Variants of a minibinder against a DUF370 protein

The target was a DUF370 domain-containing protein from Bacillaceae, or possibly a single domain of it, with this sequence: MYIHIGEDHMVRASEIIAIIDKDSAVVPETGKSINLSKGSFKSVVITEKNVYLSPLASSTLKKRSYKGKQDY

The site was a stretch of hydrophobic strand surface bordered by loops and short helices. The binder, 89 residues long, started as: SEKYVTMARVVVSLLPKYFKSMRENGGIPPPGVDYRRLGIFLRLIKMLILVQEEEYKKAKSKKGRKEALYYKNQLIKNYKELKEIVENQ

This is the structural model for those sequences.
């Protein structure tokens, strides 16, 4: 299953390790991440291969990724 | 590679809040880390430790060596704490 994480970018749900709100992590400004936002991002998606900066809220991505499997 | 250095720094910034939340909420993990994928996360952290060890060896400045060592040590600490959580479920 693939989920939409911003722009037209899709990631396989099984590859997602963590979905983090912007305020819970520090992303280096000069680091190698894939920014899917046109301005500020709202969430960070960690997979085995990349760090993505998503314009979508972490709650939105969690709903898409977890399918209600984990109680909050 | 440079993306894994970035990933290590993000992970190091994340995990203290995660562990603090678990301690304060009776061991309930905060949203954002899939509990079922914690084993994959541990393997990723081990790989990131090796990345920081390589960065230490490659560093050409005292600052670069200090940063690599800092992140390596933080990742080792995080690995041990997360491993304990996974094994005690």

At the outset, the binder's first helix laid M7, V10 and L14 across target I20, V27, I46 and V51. The loop after it hydrogen-bonded to the target backbone, and the second helix gathered I40, F41 and L44 around target I17. Every structure and outcome here was computed, and none was measured at the bench. Each mutant was made from the baseline, meaning the best design up to that point.

As a variant of the starting design, R36I was predicted to be a far stronger binder, and it became the baseline. The arginine, in the binder's loop, had only grazed target K69, whereas the isoleucine settled against target A18. Binder G32 and D34 gained main-chain hydrogen bonds to target D21 and I19, although binder P31 and R37 lost bonds to target K62 and I16. A hydrophobic side chain here probably helped the loop lie along the target's strand.

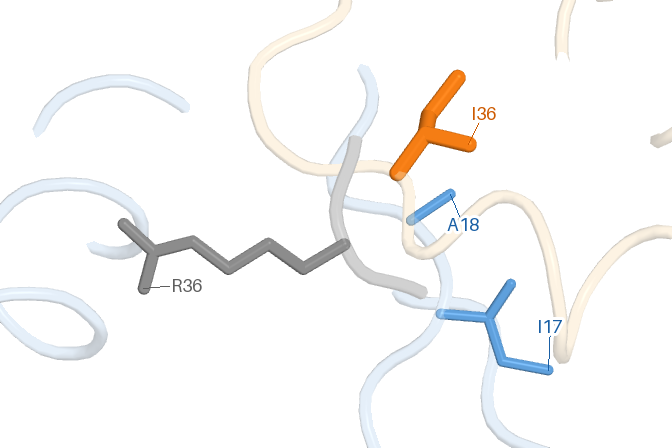
R36I near target I17 and A18, with the old binder laid onto the new pose, the old side chain gray, the new one orange and target residues blue. Dashes in these pictures mark polar contacts in a single prediction; only those that persist from model to model count as bonds in the text.

F41N was a large loss for predicted binding. The phenylalanine in the second helix had rested on target I17, and the mutant could not be placed on the target with any confidence. That left no new contacts to inspect, but a small polar amide would be a poor cover for an isoleucine.

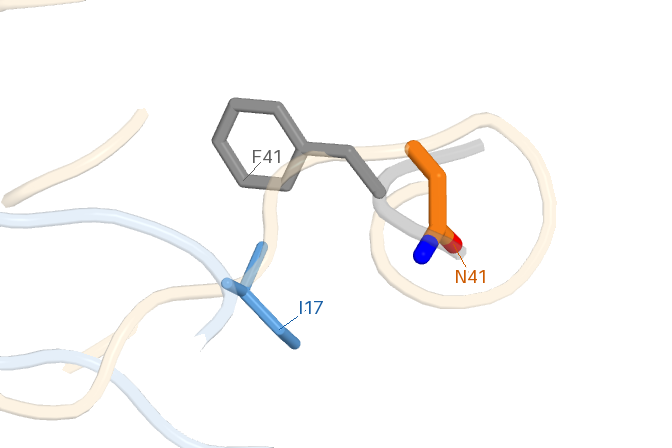
F41N beside target I17, with the variant laid onto the earlier design's pose.

When K3S was introduced, modelled binding stayed about the same, and the lysine was kept. Near the start of the first helix, serine preserved the hydrogen bond to the backbone of target K49 but no longer leaned on that residue. Binder Y4 took up contact with it, perhaps compensating, while some of the loop's contacts with target A18 and K62 dropped away.

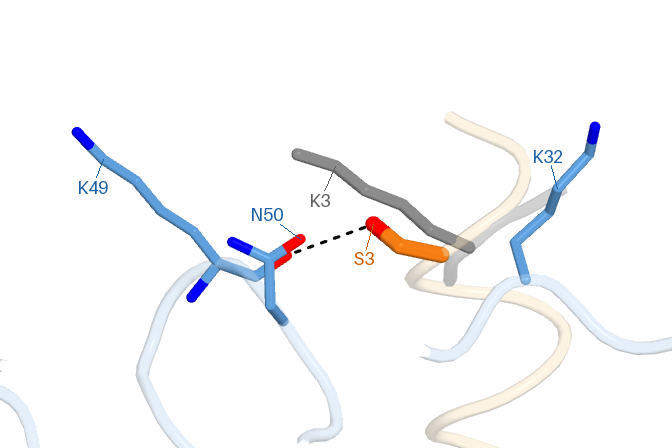
K3S with target K32, K49 and N50.

With L14V, predicted binding improved on the baseline, and the swap was carried forward. Leucine in the first helix had touched target I20, and valine reached both I20 and A25. Binder Y35 came against target I17 and Y66 while losing its main-chain bond to A18, and binder S13 and D34 also gave up contacts. The shorter side chain may have let the helix sit more snugly.

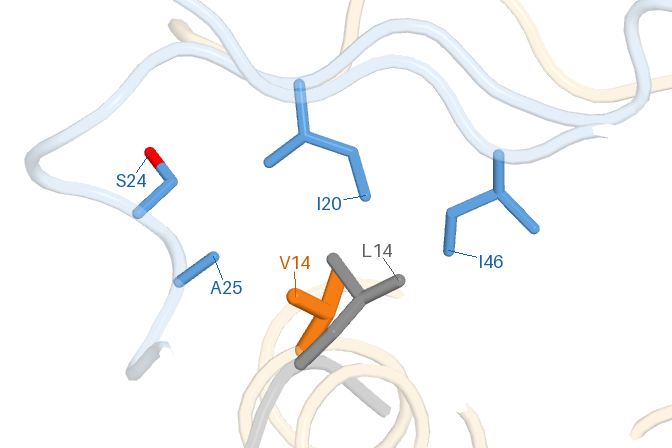
L14V among target I20, S24, A25 and I46.

The G39M mutant was computed to be a far weaker binder than the baseline. Neither residue at this second-helix position made a lasting contact with the target, yet the pose moved. Binder G32 and D34 lost their main-chain bonds to target D21 and I19, and binder K17 lost its bond to target S24. The glycine may have left room that the binder needed to hold its loop in place.

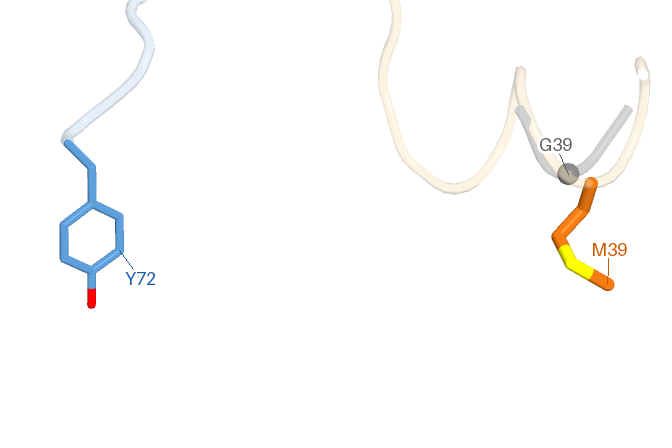
G39M with target Y72.

M7T came at a heavy cost to predicted binding. From the first helix, methionine had spanned target I46, N50 and V51, but threonine reached only V51, and the bond from binder K17 to target S24 also went. The short, partly polar side chain apparently could not fill this largely hydrophobic patch.

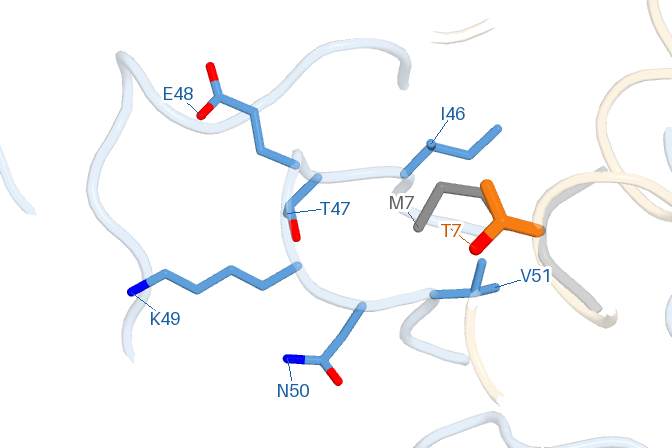
M7T facing target I46, N50, V51 and their neighbours.

Putting D34M into the binder left expected binding about where it was, so the aspartate stayed. Methionine kept the loop's main-chain bond to target I19 and its contacts with S58 and K62, exchanging a hydrogen bond to S58 for contact with S59. It looked like an even trade of a polar interaction for a little more packing.

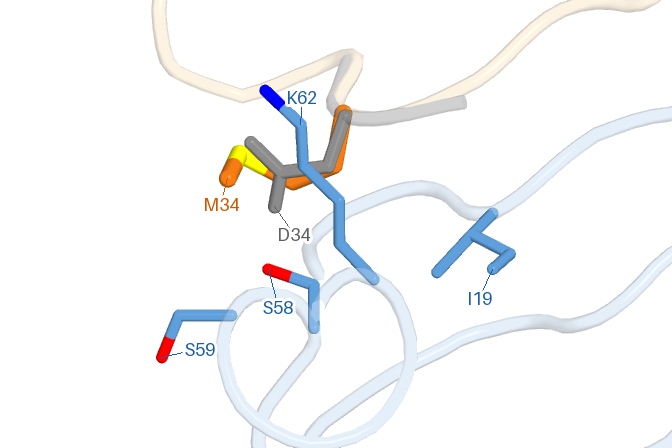
D34M alongside target I19, S58, S59 and K62.

For I36N, predicted binding deteriorated sharply. In this baseline the isoleucine only brushed target I17 and A18, and asparagine had no persistent partner at all. The main-chain bonds from binder G32 and D34 to target D21 and I19 disappeared, and new links from the loop to target K69 and I16 evidently did not make up for them. As with the original arginine, a polar residue here seemed to leave the loop poorly aligned with the strand.

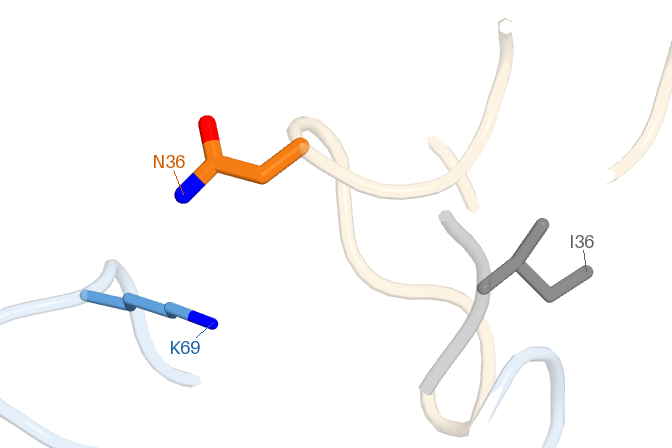
I36N and target K69, with the old binder laid onto the new pose.

V10F made a much weaker binder in the predictions. Valine, midway along the first helix's contact face, had sat against target V27, and with phenylalanine no reliable bound arrangement emerged. The ring was most likely too large for the space between helix and target.

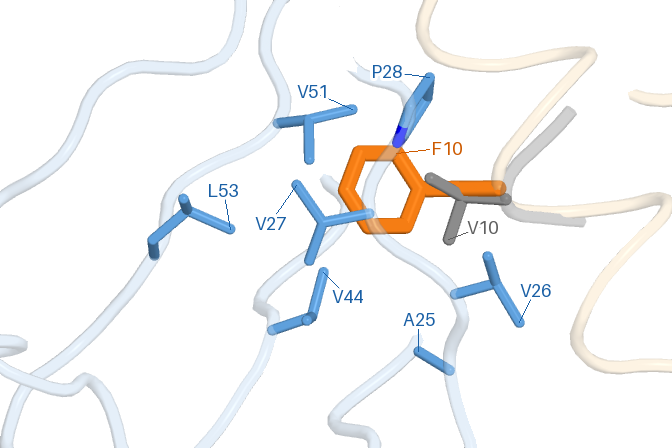
V10F amid target residues including A25, V27, V44, V51 and L53.

D34E was neutral for modelled binding and was not adopted. Glutamate retained the main-chain bond to target I19, formed a salt bridge with K62 and hydrogen-bonded to Y66. Next door, however, binder Y35 lost its hold on target I17, I19 and Y66, so the gains and losses may have cancelled.

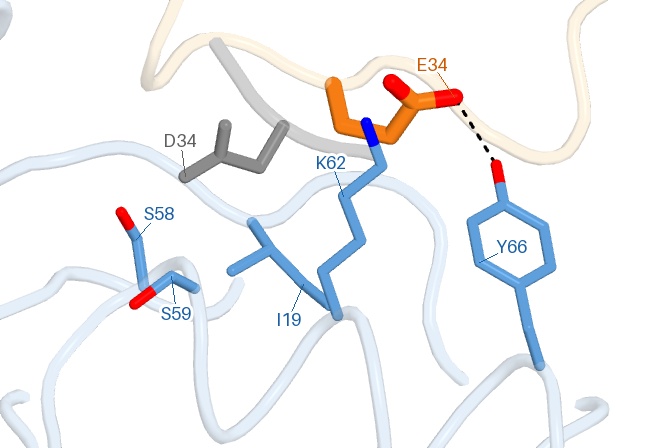
D34E with target I19, S58, S59, K62 and Y66.

Once F41M was introduced, predicted binding improved, and this swap joined R36I and L14V in the baseline. Methionine lay on target I17 just as phenylalanine had. Elsewhere, binder K17 moved its hydrogen bond to the backbone of target S24, and binder D34 traded its bonds to target I19 and S58 for a salt bridge with K62. A flexible hydrophobic chain may have fitted around I17 better than a rigid ring, though the contacts alone did not settle that.

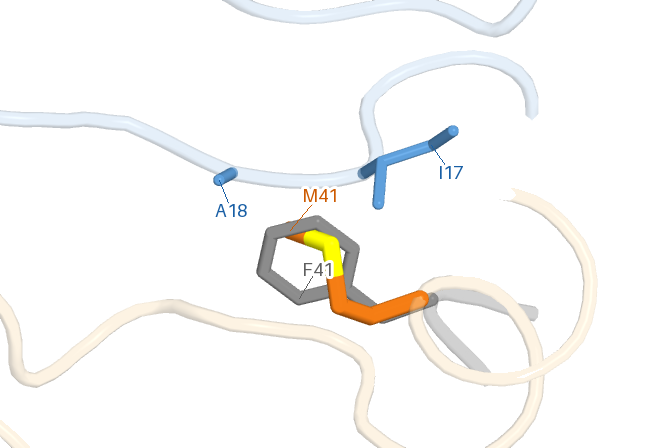
F41M next to target I17 and A18.

With R9K, computed binding was essentially unchanged from the new baseline, which kept its arginine. Either residue, projecting from the first helix, rested against target P28. Both have a long aliphatic stem, which was probably all that this contact required.

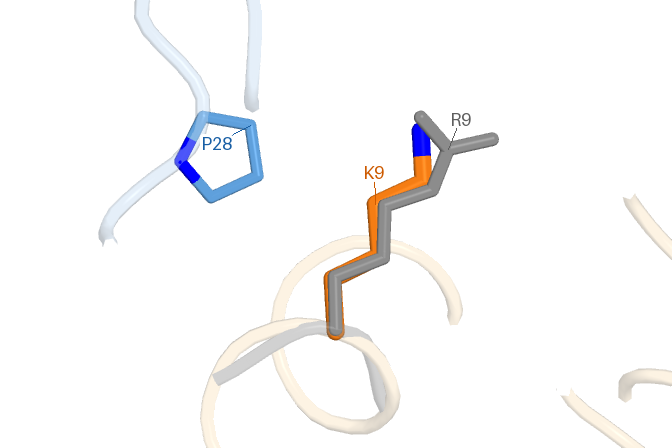
R9K beside target P28.

The L44K mutant was predicted to bind about as well as the baseline and was not carried forward. Lysine maintained the second helix's contact with target I17 and added a salt bridge to E48 and a hydrogen bond to its backbone, while binder K17 lost its bond to target S24. The lysine's stem presumably stood in for leucine, and exposed charge pairs often add little because water competes for them.

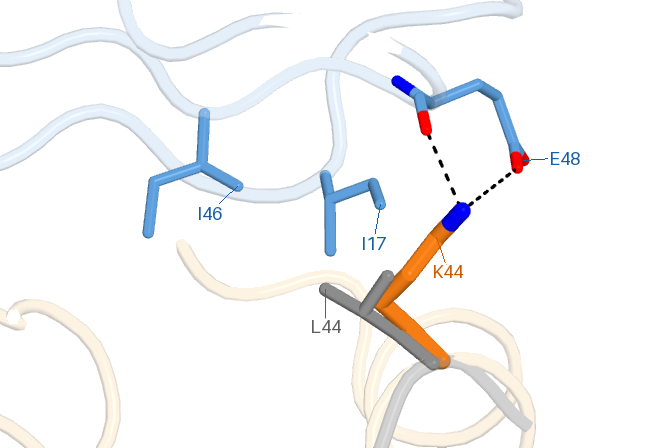
L44K with target I17, I46 and E48.

I36L made no real difference to predicted binding, and isoleucine remained. Leucine made the same glancing contact with target I17 and A18, with modest rearrangements around binder K17, D34 and Y35. Set beside arginine and asparagine, this suggested that hydrophobic character mattered more at this loop position than exact shape.

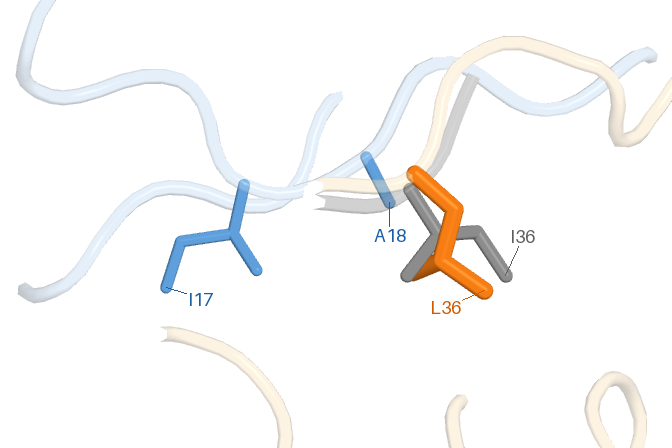
I36L near target I17 and A18.

When D34Y went into the loop, modelled binding weakened. Tyrosine lay against target S58 and K62 and restored the main-chain bond to I19, but the salt bridge to K62 was gone. Binder Y35 also came off target K62, and binder K17 off target S24. Since uncharged methionine had been tolerated here on an earlier baseline, the bulky ring was a likelier cause than the loss of charge alone.

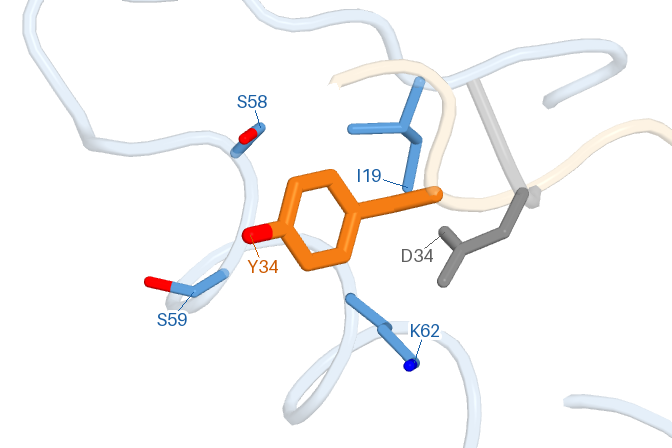
D34Y alongside target I19, S58, S59 and K62.

For G32T, expected binding held level with the baseline, and the glycine was retained. Threonine kept the loop's main-chain bond to target D21, added side-chain contact there and hydrogen-bonded to target S24, while binder V33 met target I20. The extra contacts brought no clear benefit, which suggested that the backbone did the useful work at this position.

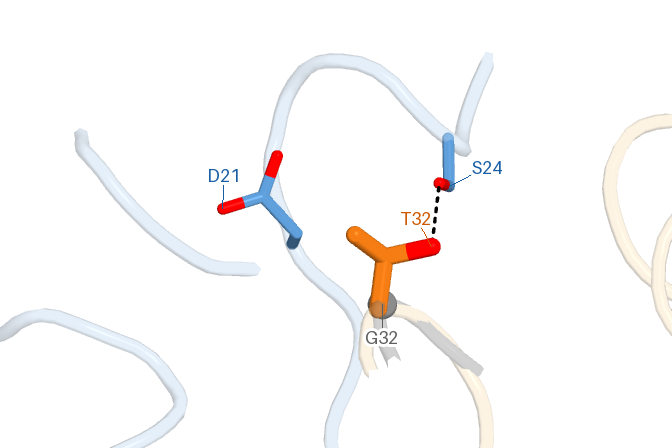
G32T with target D21 and S24.

M47A gave an equally effective binder by prediction, leaving the baseline as it was. Neither methionine nor alanine at this point in the second helix engaged the target consistently, so trimming the side chain apparently removed nothing the interface relied on.

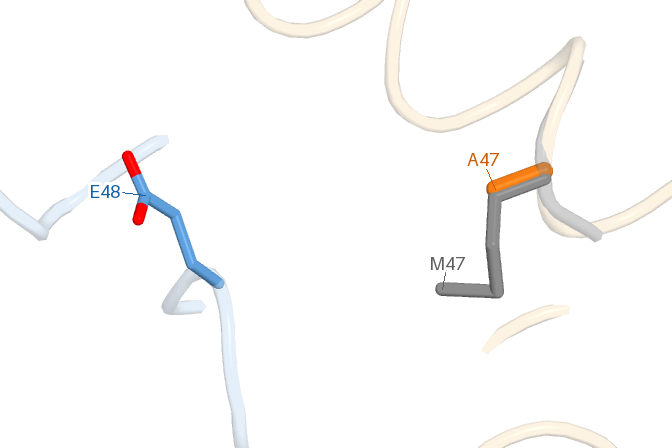
M47A and target E48.

M41T was a loss for predicted binding. Where methionine had lain against target I17, threonine scarcely reached it, and gains elsewhere, such as binder I40 meeting target E48, did not compensate. Taken with phenylalanine and asparagine, this pointed to a need for a sizeable nonpolar side chain at binder position 41.

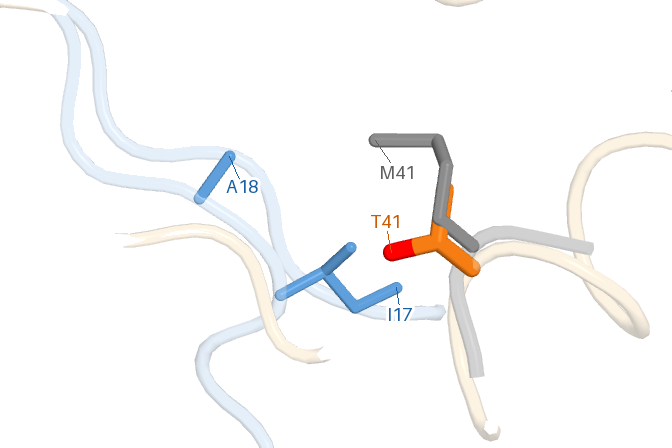
M41T next to target I17 and A18.

The best design overall was R36I+L14V+F41M, which had a confidently modelled interface and was predicted to bind far better than the start. Its sequence was: SEKYVTMARVVVSVLPKYFKSMRENGGIPPPGVDYIRLGIMLRLIKMLILVQEEEYKKAKSKKGRKEALYYKNQLIKNYKELKEIVENQ

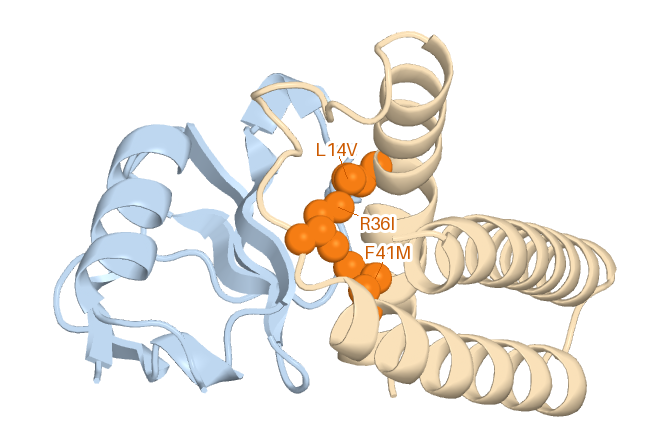
The whole final complex, with the target pale blue, the binder pale orange and the side chains that differ from the start shown as orange spheres.

Taken together, the predictions favored a binder with well-fitted hydrophobic side chains on both helices and a loop paired with the target's backbone between them. On the first helix, that meant a long methionine at position 7 over target I46 and V51, a compact valine at 10 against V27, and valine in preference to leucine at 14 by I20 and A25. On the second helix, positions 40, 41 and 44 surrounded target I17, with methionine the best of those tried at 41 and either leucine or lysine serving at 44. The loop did best with isoleucine or leucine at 36. In the best design, binder G32, Y35 and R37 made main-chain bonds to target D21, I19 and I17, and Y35 also lay against target K62, S65 and Y66, although positions 35, 37 and 40 were never varied.

The predictions tolerated the swaps tried at binder positions 3, 9, 32 and 47, as well as methionine or glutamate at 34, and an added salt bridge or hydrogen bond was no assurance of a gain. They disfavored polar residues at 36, short polar ones at 7 and 41, aromatic rings at 10 and 34, and a long side chain in place of the glycine at 39.